Designing a nanobody against a Rickettsieae transposase family protein

Target, a transposase family protein from Rickettsieae, possibly a single domain: MNSIIVGIDVSKETFDAAVLINNKVQTRKFNNNSEGFNKLVTWLKSRGTGHVCMEATGIYWKNLAKYLYDYGYKVSVVNPARIKGLQ

Starting nanobody, numbered sequentially along the chain: EVQLVESGGGLVQPGGSLRLSCAASGRLFSTFFSGWYRQAPGKGRELVAGIIGSGSITGYADSVKGRFTISRDNAKNTLYLQMNSLRPEDTAVYYCAFHDRRSDDPDDPYEEYWGQGTLVTVSS

Here is the predicted structure of the unmutated complex.
Amino acid sequence: MNSIIVGIDVSKETFDAAVLINNKVQTRKFNNNSEGFNKLVTWLKSRGTGHVCMEATGIYWKNLAKYLYDYGYKVSVVNPARIKGLQ
Amino acid sequence: EVQLVESGGGLVQPGGSLRLSCAASGRLFSTFFSGWYRQAPGKGRELVAGIIGSGSITGYADSVKGRFTISRDNAKNTLYLQMNSLRPEDTAVYYCAFHDRRSDDPDDPYEEYWGQGTLVTVSS
């Protein structure tokens, strides 16, 4: 099994994706909308992964995560910052 | 201007450890991807470890997983590679690289920045 890491950093209007595979990295930017989601899946399909990691900053990752899950991907969401108490 | 300076290479015995540093001089960049590559004599350059986004997502080549740890000090714009349990096959010139996103425009290319390399030799 190839070691494949797909990492996604989501913002309001776009998201960046990186695929680390076979000792190489490829990066690409997409619009954060349904057209961009479809382009991402098309791009990932040729790279043979079923698992995507993304950072959970704000709310803008949720639509992409649902789309990938519904398509059949395993999605891991990582919190990049420690959440301080409400103090 | 951006300059990348790798340091921390050297000669080490098998089983030993080294910590590589990669410092960007002069200014901070917003980076999407940063990583360490290596190139052994007569071989192509290969990704060893990478950090994606703000630093919570990392990836490693299978050959170094469990032995190497990538980390990033964002305040200093410095990338580190902790190399433990070194083996002769880890002998290579190690390079740091950054893919810097310049805007939110999907059509704008990432800027790639590369260091000049630091030699790591693992030998008895």

All structures and outcomes described here were predicted by computation, and none was measured.

1. The first mutant carried S to L at position 54 in CDR2 and, in CDR3, D to L at 104, P to R at 106 and Y to E at 110. Binder S54 had hydrogen-bonded to target E55, while D104 grazed target T14 and K29 and P106 rested on T14. Binder Y110 had lain against target D16, T27 and R28, hydrogen-bonding to D16. Predicted binding was impaired, so the starting design remained the parent. No reliable pose emerged, but a glutamate beside D16 may have been repelled.

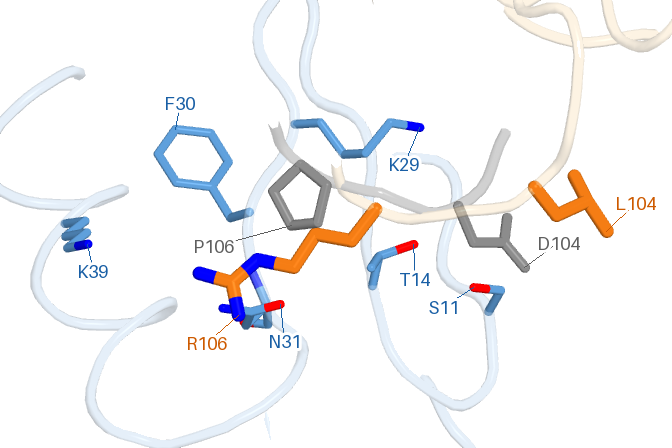
P to R at 106 and D to L at 104 are overlaid on the parent's pose near target T14, K29 and N31, with old side chains gray, new ones orange and target residues blue. Each close-up shows one of several predicted models, with close polar atoms joined by dashes; the text goes by what most predictions agree on, which may be fewer bonds.

2. Next came T to K at position 58, H to E at 99, D to S at 104 and D to Y at 108. Binder H99, in CDR3, had hydrogen-bonded to target T27; T58 and D104 only brushed the target, and D108 had no lasting partner. Introducing these substitutions was predicted to lower binding sharply. The pose was uncertain, though another acid near target D16 could have contributed.

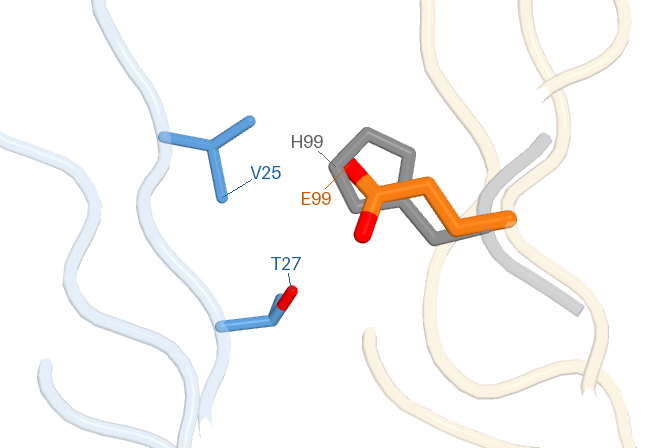
H to E at 99 is overlaid on the parent's pose beside target V25 and T27.

3. This mutant combined S to I at position 54 with T to P at 58, replacing CDR2 residues that had bonded to target E55 and skimmed target I5, respectively. It was expected to come out far behind the parent. It could not be placed reliably, but isoleucine lacks serine's hydroxyl, and proline may have distorted the backbone.

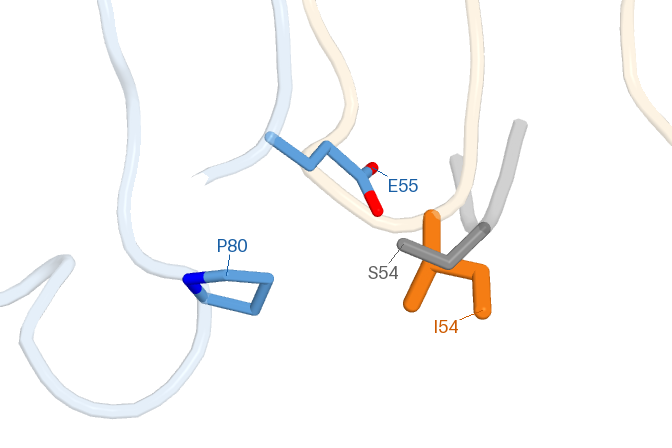
S to I at 54 is shown with target E55 and P80.

4. The substitutions were F to S at position 32, G to Q at 50, S to E at 54 and P to I at 106. Binder F32, in CDR1, had covered target D9, D16, A17, A18 and T27; the others had met target L20 (faintly), E55 and T14, respectively. The verdict was a probable large impairment. Without a trustworthy pose, the lost aromatic ring and an acid facing E55 were only plausible causes.

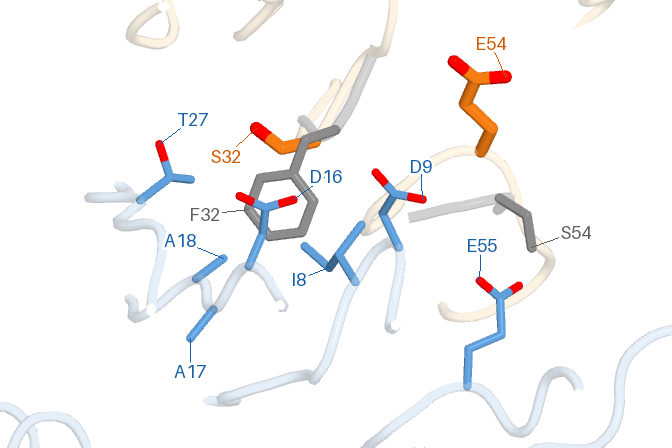
F to S at 32 and S to E at 54 appear with target D9, D16, A18, T27 and E55.

5. F to Y at position 32 was paired with S to I at 54, altering the ring over target A17 and A18 and the serine bonded to target E55. Modelled binding dropped steeply, and no dependable pose was found. The ring's site may have lacked room for a hydroxyl, although I54 had already appeared in a losing mutant.

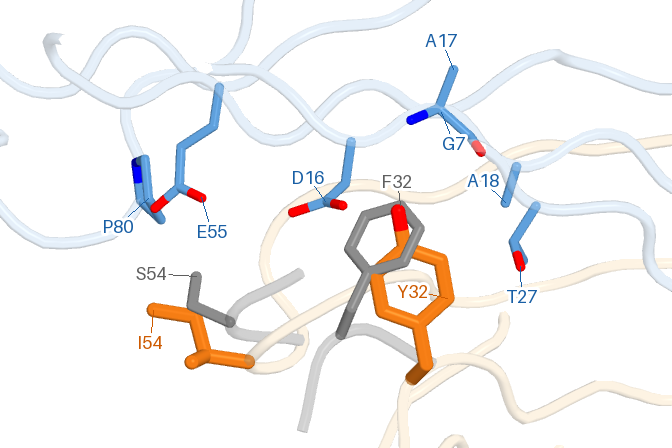
F to Y at 32 and S to I at 54 appear with target D16, A17, A18 and E55.

6. In CDR3, Y to F at position 110 came with E to K at 111. Binder Y110 had offered its hydroxyl to target D16, while E111 had no stable contact. Predicted binding improved, and this mutant became the parent. F110 lay against target D16, T27, R28 and K29 in a shifted pose. Binder Y37 gained a hydrogen bond to the backbone of target V25, while binder E46 and L47 lost theirs to target N23. Ring packing apparently mattered more than the hydroxyl, though the charge reversal could also have helped.

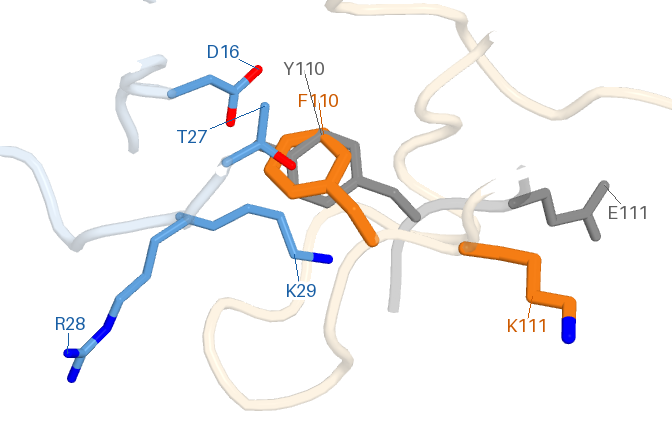
Y to F at 110 and E to K at 111 are shown with target D16, T27, R28 and K29.

7. G to R at position 53 and S to L at 56 both fell in CDR2. Binder G53 had lightly touched target D9 and E55, and S56 had hydrogen-bonded to E55. Introducing the pair was predicted to lower binding greatly. The pose was unresolved, but bulky side chains may have crowded this loop.

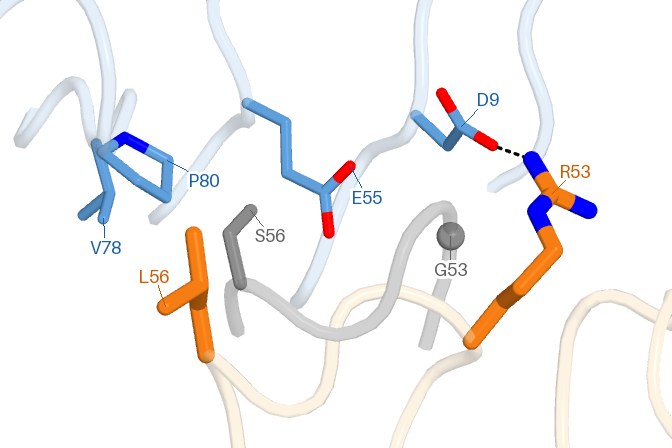
G to R at 53 and S to L at 56 appear with target D9, E55, V78 and P80.

8. T to P at position 58 was joined by F to L at 110. Binder T58 had no persistent contact, whereas F110 had spanned target D16, T27, R28 and K29. The mutant was expected to fall far behind the parent. No convincing pose was obtained; a strained backbone or the missing ring could have been responsible.

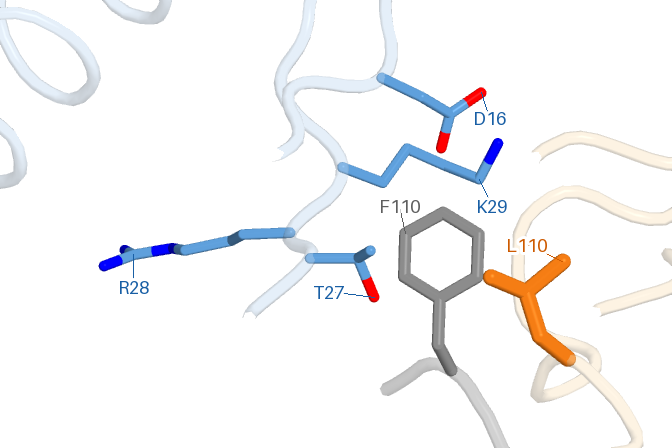
F to L at 110 is shown with target D16, T27, R28 and K29.

9. F to Y at position 32 was combined with S to T at 56, changing the ring over target D16 to A18 and a hydrogen-bond partner of target E55. The result was a probable large impairment, with no settled pose. A second loss involving Y32 suggested a poorly tolerated hydroxyl, but threonine's extra methyl group could not be excluded.

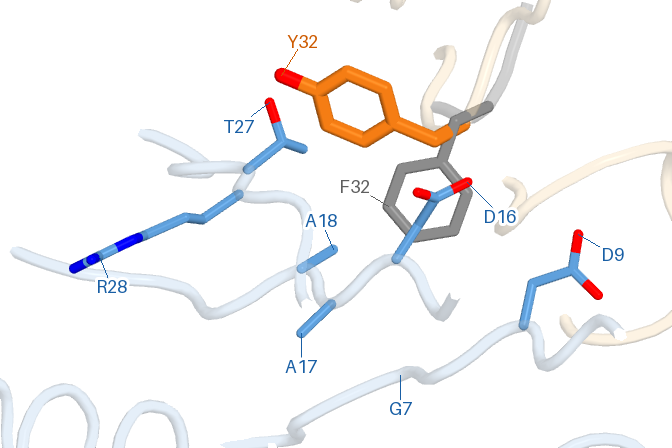
F to Y at 32 is overlaid on the parent's pose near target D9, D16, A17, A18 and T27.

10. F to S at position 29 in CDR1 and D to N at 104 in CDR3 replaced residues with no steady hold on the target. Modelled binding rose, and both were carried forward. Binder N104 only grazed target T14, while binder R101 gained a hydrogen bond to T14 and lost a close approach to the like-charged target K29. The benefit may have been indirect, since the substituted residues' own contacts explained little.

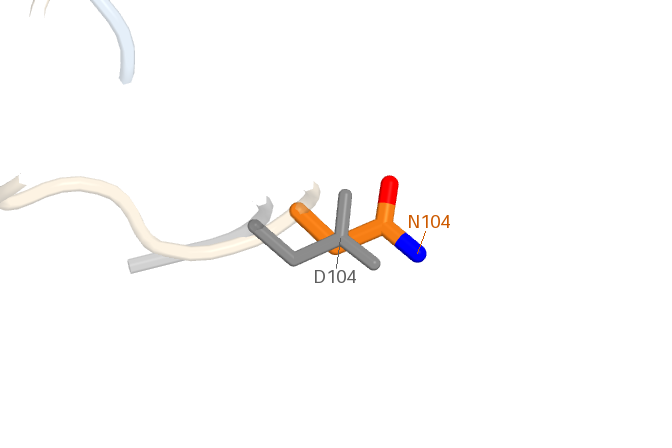
D to N at 104 is shown, with no target residue near enough to draw.

11. This mutant carried F to W at position 33 and F to L at 110. Binder F33, in CDR1, had leaned on target V25, and F110 on target D16 and T27 to K29. Predicted binding was impaired. W33 still met V25, but L110 reached only T27 and R28, and binder R101 traded its bond to target T14 for a salt bridge with target D9. Leucine probably covered the strands less well than a flat ring.

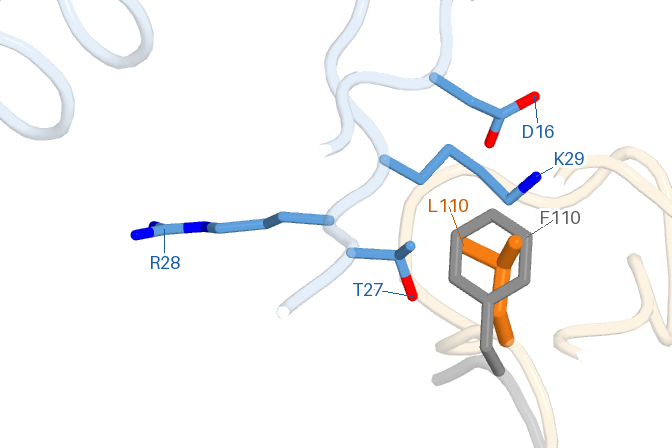
F to L at 110 appears beside target D16, T27, R28 and K29.

12. P to S at position 106 accompanied F to P at 110. Binder P106 had rested on target T14, K29 and F30, next to the patch under F110. Introducing both was predicted to lower binding. The pose shifted, S106 made no stable contact and P110 barely reached target T27, suggesting that CDR3 had lost useful packing.

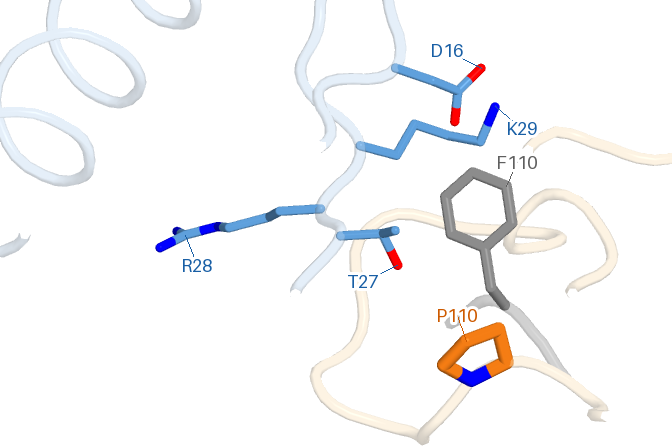
F to P at 110 is shown with target D16, T27, R28 and K29.

13. The substitutions were T to K at position 58, H to K at 99, P to F at 106 and E to T at 112. Binder T58 had lacked a partner, H99 had hydrogen-bonded to target T27, P106 had touched target T14, K29 and F30, and E112 had formed a salt bridge with target K24. The mutant was expected to come out ahead, and it became the parent. F106 kept proline's partners and added target N31, K99 lay against T27 without the hydrogen bond, K58 brushed target I5, and the salt bridge disappeared. As the pose shifted, binder L47 regained its backbone bond to target N23 and binder Y37 lost its bond to target V25. Broader packing at 106 was a plausible benefit, but no mutant isolated it.

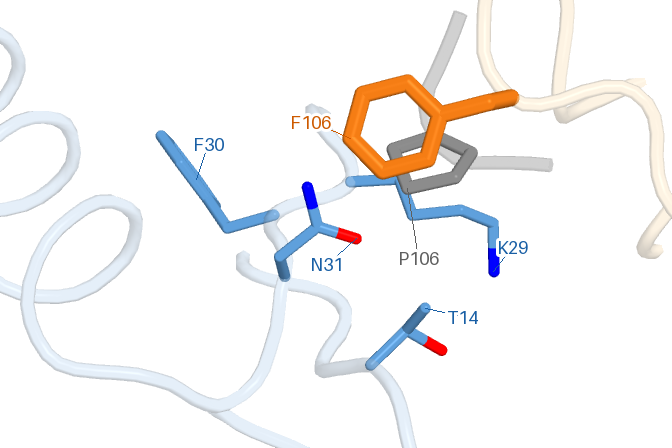
P to F at 106 is shown with target T14, K29, F30 and N31.

14. F to V at position 106 and F to R at 110 replaced the rings lying, respectively, on target T14 and K29 to N31 and on target D16, T27 and R28. The verdict was a probable large impairment. V106 merely skimmed T27, and R110 found no lasting partner. Valine was probably too short, and arginine may have been disfavored near the target's basic R28 and K29.

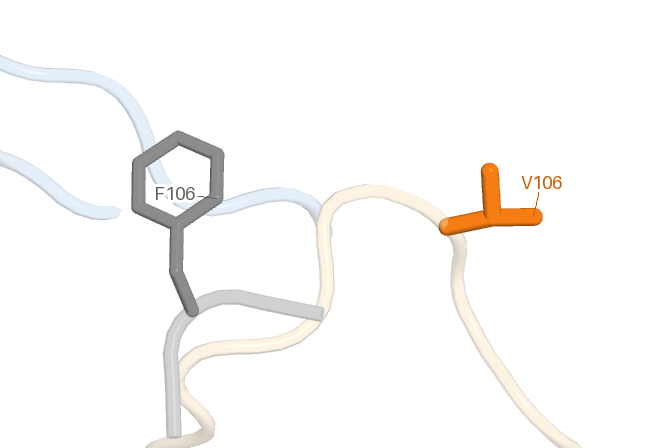
F to V at 106 is shown with the parent overlaid on the new pose and no target residue near enough to draw.

15. S to D at position 54 came with G to T at 55. Binder S54 had hydrogen-bonded to target E55 and the backbone of target A81, both of which G55 lightly touched. Modelled binding dropped. D54 kept a backbone bond to E55 but set like charges together, T55 pressed against target E55 and V78, and binder S56 lost its bonds to the target backbone at N79 and A81. Repulsion or added bulk may have displaced the loop.

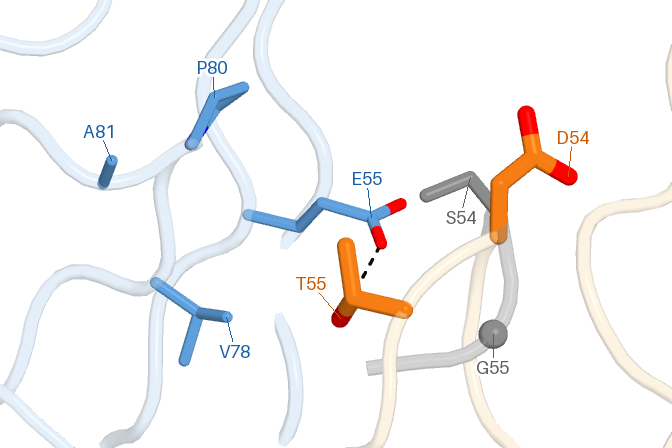
S to D at 54 and G to T at 55 appear with target E55, V78, P80 and A81.

16. F to P at position 106 and F to Y at 110 restored the starting residues where phenylalanines had covered target T14, D16 and T27 to N31. Introducing them was predicted to lower binding sharply. Y110 kept its packing and hydrogen-bonded to D16 and the backbone of R28, but P106 made no steady contact, and CDR2 lost its bonds to target N79 and A81. The added hydrogen bonds apparently did not repay those losses.

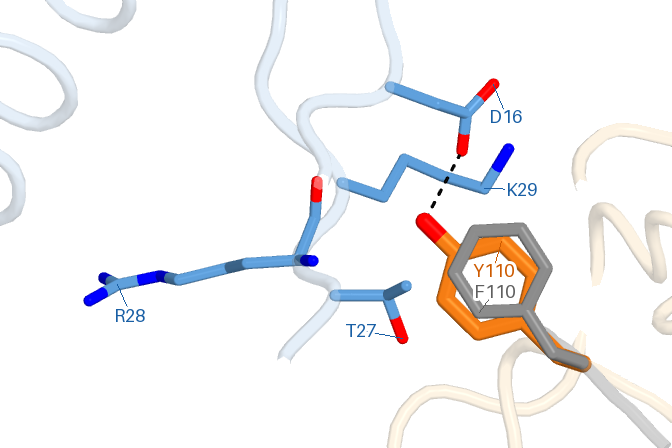
F to Y at 110 is shown with target D16, T27, R28 and K29.

The best design was mutant 13, which also carried the substitutions of mutants 6 and 10. It was predicted to bind far better than the start, with moderate confidence in its interface.

Final nanobody: EVQLVESGGGLVQPGGSLRLSCAASGRLSSTFFSGWYRQAPGKGRELVAGIIGSGSIKGYADSVKGRFTISRDNAKNTLYLQMNSLRPEDTAVYYCAFKDRRSNDFDDPFKTYWGQGTLVTVSS

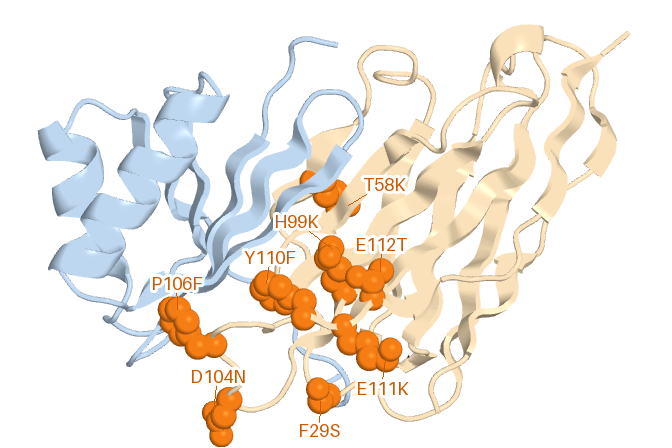
The final complex shows the target in pale blue and the binder in pale orange, with side chains that differ from the start as orange spheres.

The predictions favored aromatic rings laid across the target's strands: binder F32 over target D9, D16 to A18 and T27, binder F106 over target T14 and K29 to N31, and binder F110 over target D16, T27 and R28. Binder F33, L47 and I52 added nonpolar packing around target L20, as did binder I57 around target C53, M54 and V78.

They also favored binder R101 paired with the target's acidic D9 and D16, and a compact CDR2 with glycines at 53 and 55 and serines at 54 and 56, the serines bonding to target E55 and the backbone of N79 and A81. Lysine was accommodated at binder positions 58 and 99.

Designs fared worse with acids at binder positions 54, 99 or 110, larger residues at 53 to 56, proline at 58, serine or tyrosine at 32, or the loss of either CDR3 phenylalanine. Because every mutant combined substitutions, each single-position preference remained an inference.